An aspartate on a helix, with a glycine and an alanine close by, places a negative charge amid some of the smallest residues a protein surface can offer. It marks the site on a bacterial MoaD family protein that a nanobody is designed to recognize here. The structures and binding effects described, however believable, are computed and have not been measured.

The target sequence is: MPTVRIPTPLRKLTDGQSEVAVEGDDLRTVVGNLDAAHPGLGDRLLDENGQLRRFVNVFVRDEDVRFQDGLDTRVEERDTVSIVPAVAGGA

The starting nanobody sequence is: EVQLVESGGGQVETGGSLRLSCQASGSTSSIYLMAWFRQRPGKEREFVATIISADGRTTYGSSVKGRFTISRDNAKSTVYLQMNSLKPEDTAVYYCYALSKYGGSWGQGTQVTVSS

Folding the sequences together gives this model.
Amino acid sequence: MPTVRIPTPLRKLTDGQSEVAVEGDDLRTVVGNLDAAHPGLGDRLLDENGQLRRFVNVFVRDEDVRFQDGLDTRVEERDTVSIVPAVAGGA
Amino acid sequence: EVQLVESGGGQVETGGSLRLSCQASGSTSSIYLMAWFRQRPGKEREFVATIISADGRTTYGSSVKGRFTISRDNAKSTVYLQMNSLKPEDTAVYYCYALSKYGGSWGQGTQVTVSS
Repeated sequence: MPTVRIPTPLRKLTDGQSEVAVEGDDLRTVVGNLDAAHPGLGDRLLDENGQLRRFVNVFVRDEDVRFQDGLDTRVEERDTVSIVPAVAGGA
Repeated sequence: EVQLVESGGGQVETGGSLRLSCQASGSTSSIYLMAWFRQRPGKEREFVATIISADGRTTYGSSVKGRFTISRDNAKSTVYLQMNSLKPEDTAVYYCYALSKYGGSWGQGTQVTVSS
């Protein structure tokens, strides 16, 4: 399963865990499975149109998904997905 | 909002097949993906399968890959889980899940029991 690194501001939604594992072979599925396992994470990551929020950066294999395929970016079992709030700290 | 209703659960012998259905209602055009999860006796809820609304791509949990197939009928706002080659360890309550602009929604669950 890919590992998702949870930033400090969101750890209250993961019972304090800094990393969680969820299944998914693309970022959209990973976000869905994150929300299913930890309710509220989907809302923190996606806007009302189902796109990544502007002030949330997501990295797959240490590269910003905006320079890959966005939510359709492929995620492999050994990958790390890092969620990083932008300068404003996410809210 | 989105409401989900599962059906198709029941009892079946090892090696048998069942097909679960999940009908979505309400704001179904806002759904980004639909999925199946299951909770086996004494275990945490686990991922079974996902289907992406936009392009129909599917993902499966490792324990069901090759045996289960998720599919959809967009005209009926319905997602299916075809379960083949069932084993006693597939005994669980199966839950339908949808992620939409309104957040995550769950169905009530449907029991699947696989007897030896």

Residues are numbered sequentially along each chain, without an antibody numbering scheme. That aspartate is the target's Asp35, in a helical stretch that includes Arg28, Thr29, Gly32, Asn33 and Ala36. Around it lie loops carrying Glu23 to Asp26, Leu46 to Gly50, and Asp72 and Arg74. Each variant is compared with the parent sequence, meaning the best design up to that point.

Can the Gly104→Ala variant out-bind the parent sequence? No, it is predicted to fall short. The binder's Gly104, in CDR3, only grazes the target's Asp35, and with alanine there the complex cannot be modelled reliably. The loop may need glycine's flexibility, or may lack room for even a methyl group. Glycine stays.

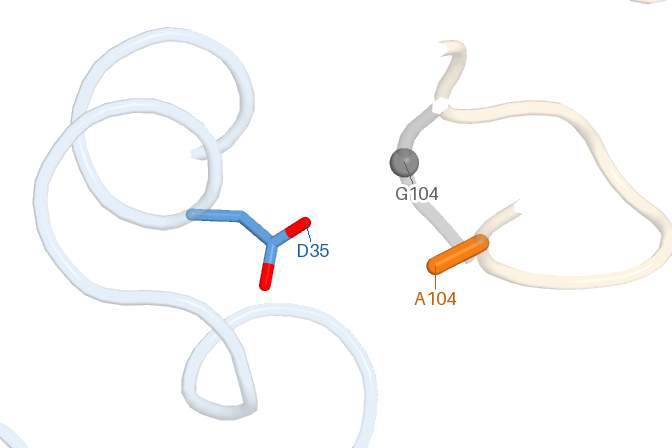
Gly104→Ala is shown near the target's Asp35, with the old side chain in gray, the new one in orange and target residues in blue. Here and below, any dashes link polar atoms that lie close in one sampled model; some don't hold up in repeat predictions, and the text doesn't count them.

Would Thr28→Ile tighten or loosen the grip on the target? Loosen it, by prediction, so threonine is kept. The binder's Thr28 sits in CDR1 and makes no consistent contact with the target, yet the isoleucine variant has no dependable docking position. The contacts do not explain this result.

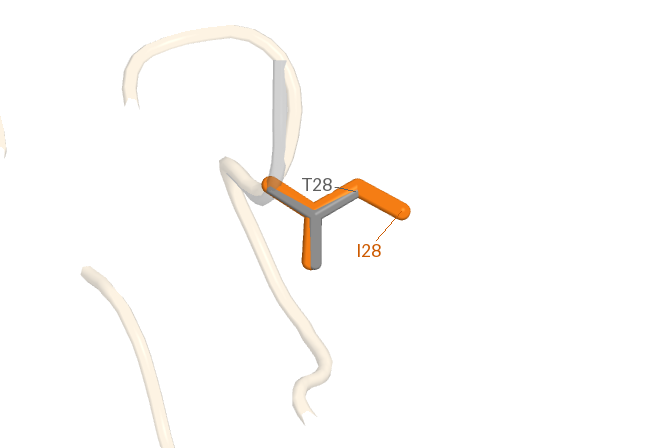
Thr28→Ile is laid onto the parent's pose, with no target residue near enough to be drawn.

True or false: Tyr97→His makes the nanobody a weaker binder? True, its predicted binding is weaker. The binder's Tyr97, in CDR3, rests against the target's Ala36 and forms hydrogen bonds with Asp35 and the backbone of Gly32. With histidine, the placement of the binder becomes uncertain. A smaller, more polar ring may cover this patch of helix less well, and the change is dropped.

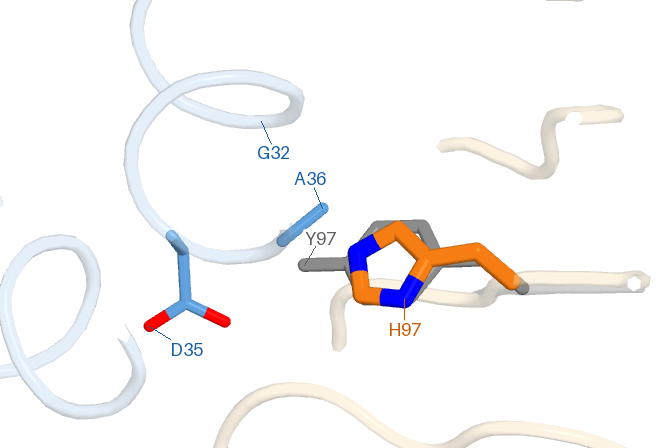
Tyr97→His is shown with the target's Gly32, Asp35 and Ala36.

How does Leu99→Val compare with the parent sequence? It probably underperforms, according to the prediction. The binder's Leu99, also in CDR3, leans on the target's Asp35, while the valine variant yields no trustworthy complex. Valine is shorter and branches closer to the backbone, so it may fail to span the gap. Leucine remains.

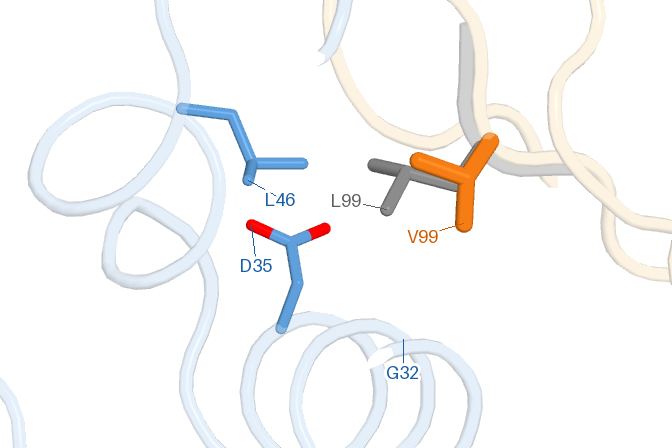
Leu99→Val is laid onto the parent's pose beside the target's Gly32, Asp35 and Leu46.

Can the Tyr32→Leu variant bind better than the parent sequence? No, it falls short in the calculation and is set aside. The binder's Tyr32, in CDR1, lies against Leu46, Asn49 and Gly50 of a target loop and hydrogen bonds to the backbone of Glu48 and Gly50. The leucine variant cannot be placed with confidence. Leucine is hydrophobic, but it lacks the broad, flat face that may suit this loop.

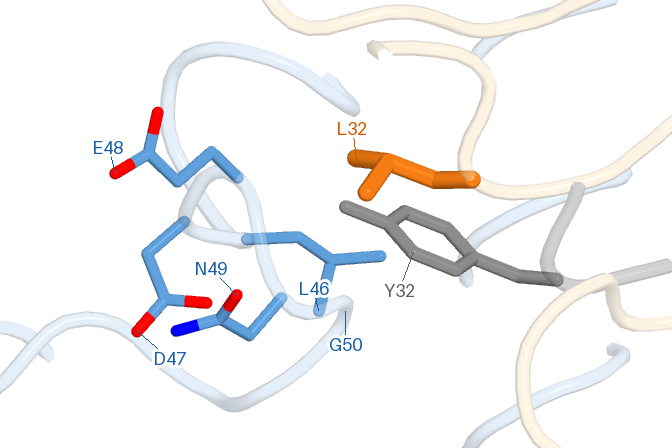
Tyr32→Leu is shown beside the target loop from Leu46 to Gly50.

Would Tyr97→Asp strengthen or weaken the hold on the target? Weaken it, the model suggests, so the change is not kept. The binder loses the ring that meets the target's Gly32, Asp35 and Ala36, and no reliable arrangement emerges. A short, negatively charged side chain probably covers little of Ala36 and may be repelled by Asp35.

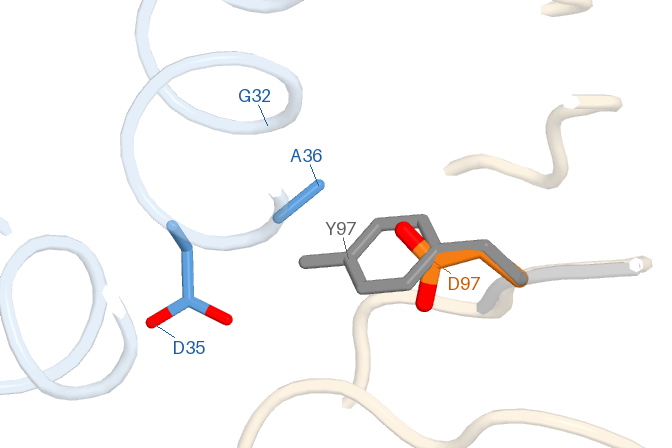
Tyr97→Asp is laid onto the parent's pose near the target's Gly32, Asp35 and Ala36.

True or false: Thr50→His weakens binding? True, as computed. The binder's Thr50, in CDR2, touches the target's Thr29, and with histidine it is unclear how the proteins would meet. A ring may be too bulky where a compact side chain sits against the helix. Threonine is retained.

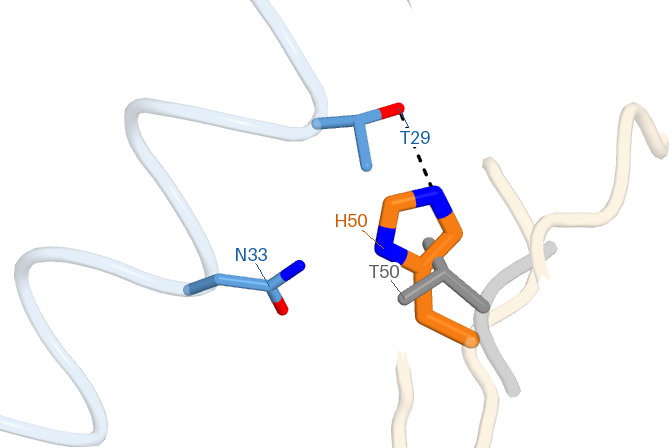
Thr50→His is shown with the target's Thr29 and Asn33.

How does Tyr32→Phe fare against the parent sequence? It is predicted to outperform it by a wide margin. Removing the hydroxyl ends this binder residue's hydrogen bonds to the backbone of the target's Glu48 and Gly50. The ring still rests on Leu46, Asn49 and Gly50, and now lies against Glu48 too.

Together with the leucine result, this suggests that the aromatic face is what matters. A hydroxyl must shed water to enter an interface, and its hydrogen bonds may not repay that cost here. The Phe32 variant becomes the parent sequence.

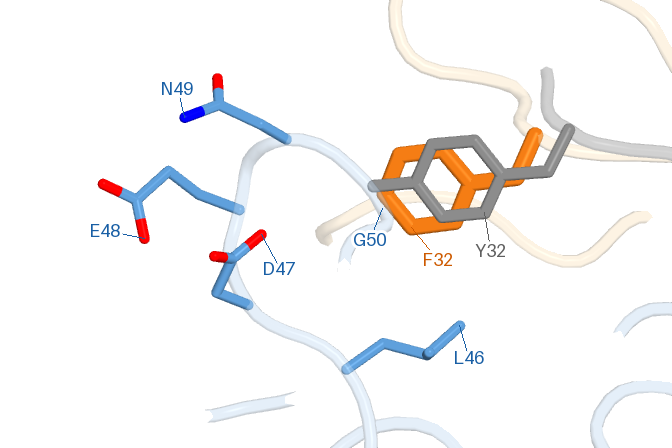
Tyr32→Phe is shown beside the target's Leu46, Asp47, Glu48, Asn49 and Gly50.

Can the Arg57→Lys variant out-bind this parent sequence? No, it is expected to fall short. The binder's Arg57, in CDR2, forms salt bridges with the target's Asp26 and Asp72, although it also sits near the like-charged Arg28. Lysine avoids that neighbor and keeps the bridge to Asp26, but loses Asp72. Arginine's longer reach and broad charged tip seem worth the nearby repulsion, and it stays.

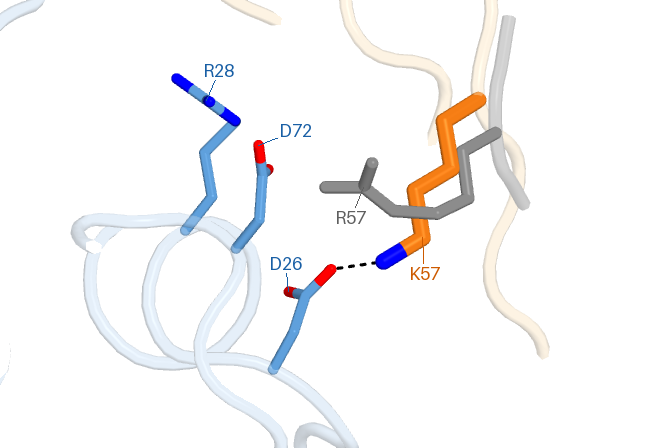
Arg57→Lys is shown with the target's Asp26, Arg28 and Asp72.

Would Phe32→Ser tighten or loosen the grip? Loosen it greatly, by prediction. The binder's Phe32 covers the target's Leu46 and Glu48 to Gly50, whereas the serine variant finds no convincing fit. A small polar side chain presumably leaves that loop uncovered, which again points to the value of a ring. Phenylalanine is kept.

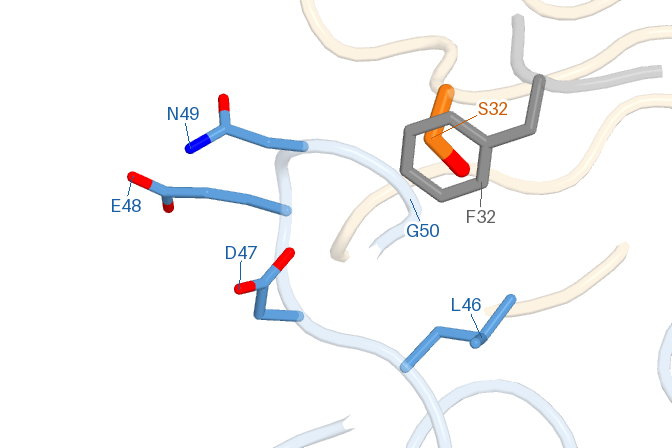
Phe32→Ser is shown against the target loop from Leu46 to Gly50.

True or false: Tyr97→Phe makes the nanobody a weaker binder? False, it is predicted to become a stronger one. This binder position gives up its hydrogen bonds to the target's Asp35 and Gly32 backbone, and the ring now presses against Asp35 as well as Ala36. Those bonds are evidently dispensable in the model. Since histidine and aspartate both do worse than tyrosine, the likely preference is for a nonpolar ring of this size. Phe97 joins Phe32 in the parent sequence.

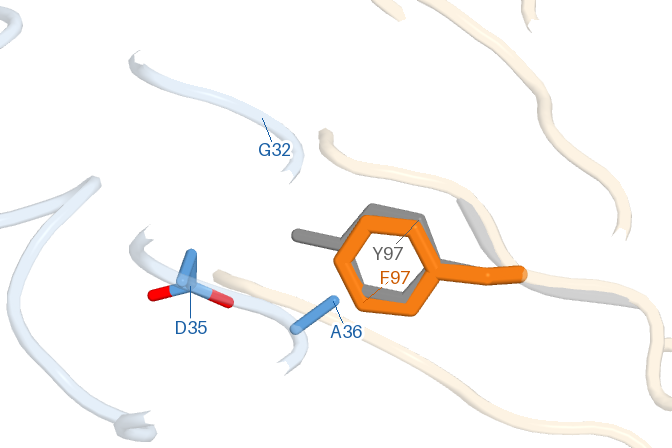
Tyr97→Phe is shown with the target's Gly32, Asp35 and Ala36.

How does Gly103→Tyr measure up to the parent sequence? It is predicted to underperform badly. The binder's Gly103, in CDR3, makes only glancing contact with the target's Asp35, and tyrosine leaves the binding geometry unresolved. A large ring might crowd the interface or reshape the loop, though so faint a contact cannot settle which. The change is discarded.

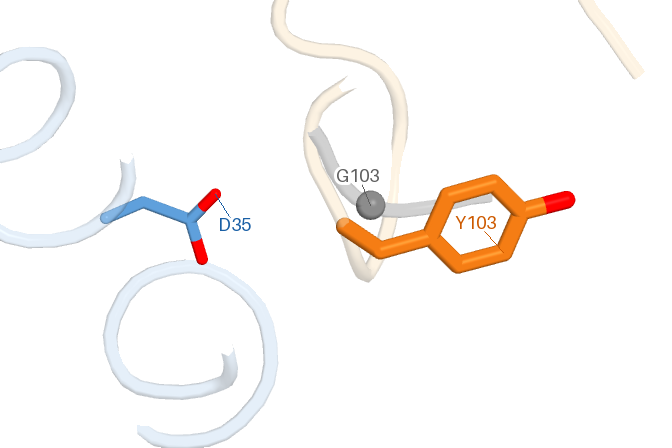
Gly103→Tyr is laid onto the parent's pose near the target's Asp35.

Can the Phe97→Trp variant beat the parent sequence? No, its computed binding falls far short. The binder's Phe97 fits against the target's Asp35 and Ala36, but tryptophan gives no credible complex. Being aromatic is apparently not enough, and the larger double ring may not fit against the helix. Phenylalanine stays.

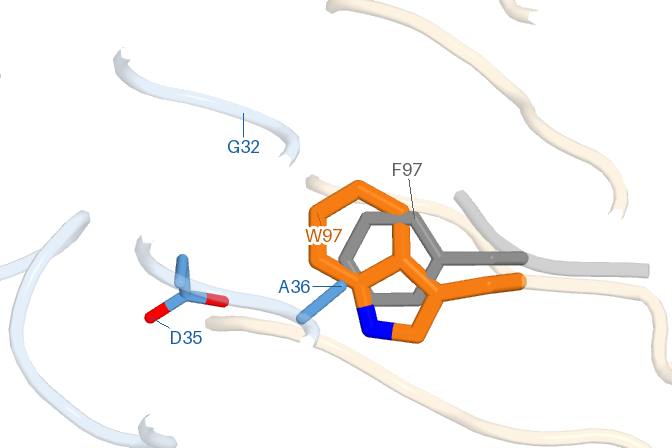
Phe97→Trp is shown with the target's Gly32, Asp35 and Ala36.

Would Phe97→Gly firm up or relax the grip on the target? Relax it sharply, in the model, so this change is also rejected. Glycine removes the binder side chain that touches the target's Asp35 and Ala36, and the docking becomes unreliable. It probably leaves a gap, so this position appears to have a lower size limit as well as an upper one.

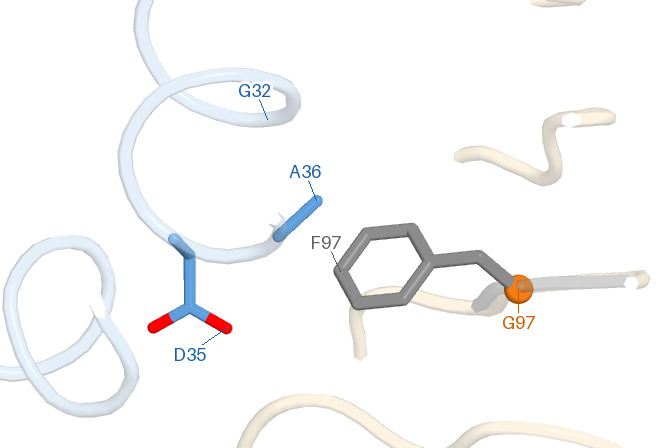
Phe97→Gly is laid onto the parent's pose beside the target's Gly32, Asp35 and Ala36.

True or false: Leu33→Tyr weakens binding? False, predicted binding becomes stronger. The binder's Leu33, in CDR1, touches only the target's Gly32. Tyrosine keeps that contact, extends to Thr29 and forms a hydrogen bond with Asn33. With no side chain, Gly32 plausibly leaves room for a ring to lie along the helix while the hydroxyl finds a polar partner.

Other contacts shift too. The binder's Phe32 loses touch with the target's Leu46, its Thr59 leaves Thr29, and its Gly104 backbone loses a hydrogen bond to Asp35. The binder's Arg57 also comes near the like-charged Arg74 of the target. The gain seems to outweigh these costs, and Tyr33 enters the parent sequence.

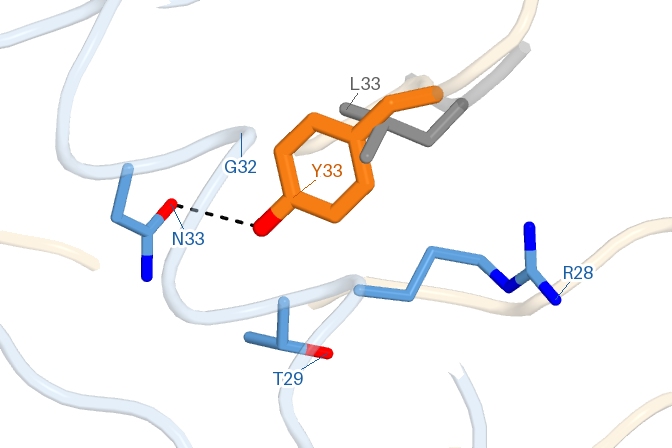
Leu33→Tyr is shown with the target's Arg28, Thr29, Gly32 and Asn33.

How does Ile52→Tyr compare with the parent sequence? It is expected to underperform by a large margin. The binder's Ile52, in CDR2, rests against the target's Arg28, and the tyrosine variant has no well-defined position on the target. Rings often pair well with arginine, but this space may admit only a more compact hydrophobic side chain. Isoleucine remains.

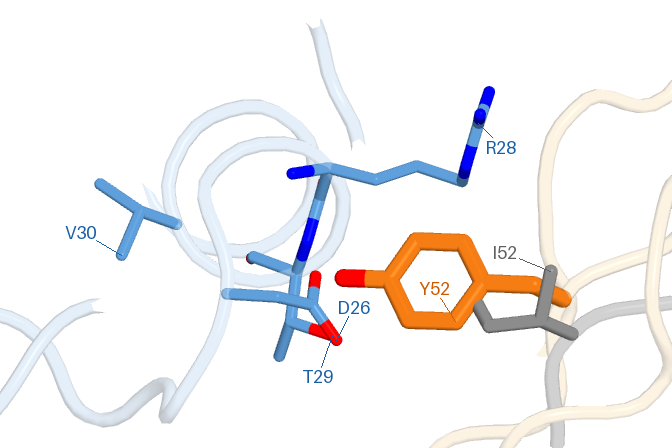
Ile52→Tyr is laid onto the parent's pose near the target's Asp26, Arg28, Thr29 and Val30.

Can the Gly104→Ile variant out-bind the parent sequence? No, it is predicted to fall far short. The binder's Gly104 just brushes the target's Asp35, and with isoleucine the complex is again too uncertain to interpret. As alanine also does poorly, the loop may have little tolerance for a side chain here. Glycine is kept.

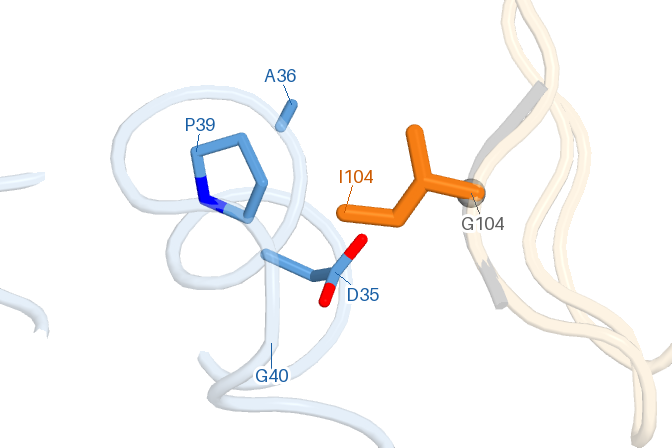
Gly104→Ile is laid onto the parent's pose near the target's Asp35, Ala36, Pro39 and Gly40.

Which design comes out best overall? It is the one carrying Tyr32→Phe + Leu33→Tyr + Tyr97→Phe. Its interface is modelled with confidence, and its predicted binding is far better than that of the starting nanobody.

Its sequence is: EVQLVESGGGQVETGGSLRLSCQASGSTSSIFYMAWFRQRPGKEREFVATIISADGRTTYGSSVKGRFTISRDNAKSTVYLQMNSLKPEDTAVYYCFALSKYGGSWGQGTQVTVSS

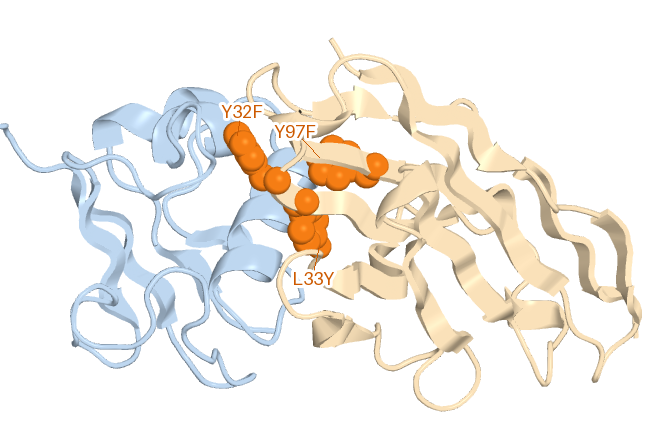
The whole final complex is shown with the target in pale blue, the binder in pale orange and the side chains that differ from the start as orange spheres.

What does this target want from a binder? The predictions favor aromatic rings matched to their surroundings: phenylalanine at binder position 32 against the target's Glu48 to Gly50, phenylalanine at 97 against Asp35 and Ala36, and tyrosine at 33, where it can reach Asn33. They also favor arginine at 57 to bridge the target's Asp26 and Asp72, compact Thr50 and Ile52 against Thr29 and Arg28, and the reach of Leu99 toward Asp35.

Other binder residues complete the modelled interface, though no variant tests them. The framework's Phe37 and Trp106 meet the target's Ala36, and Phe47 meets Glu23 and Asn33. Thr59 hydrogen bonds to Asp25, and Lys101 lies against Glu48.

The predictions argue against non-aromatic replacements at binder position 32, smaller, charged or oversized side chains at 97, rings at 50 and 52, and replacing the glycines at 103 and 104. Even Thr28, with no steady contact, is not necessarily free to change. A hydroxyl is worth judging site by site, since the favored design does without one at 32 and 97 and gains one at 33.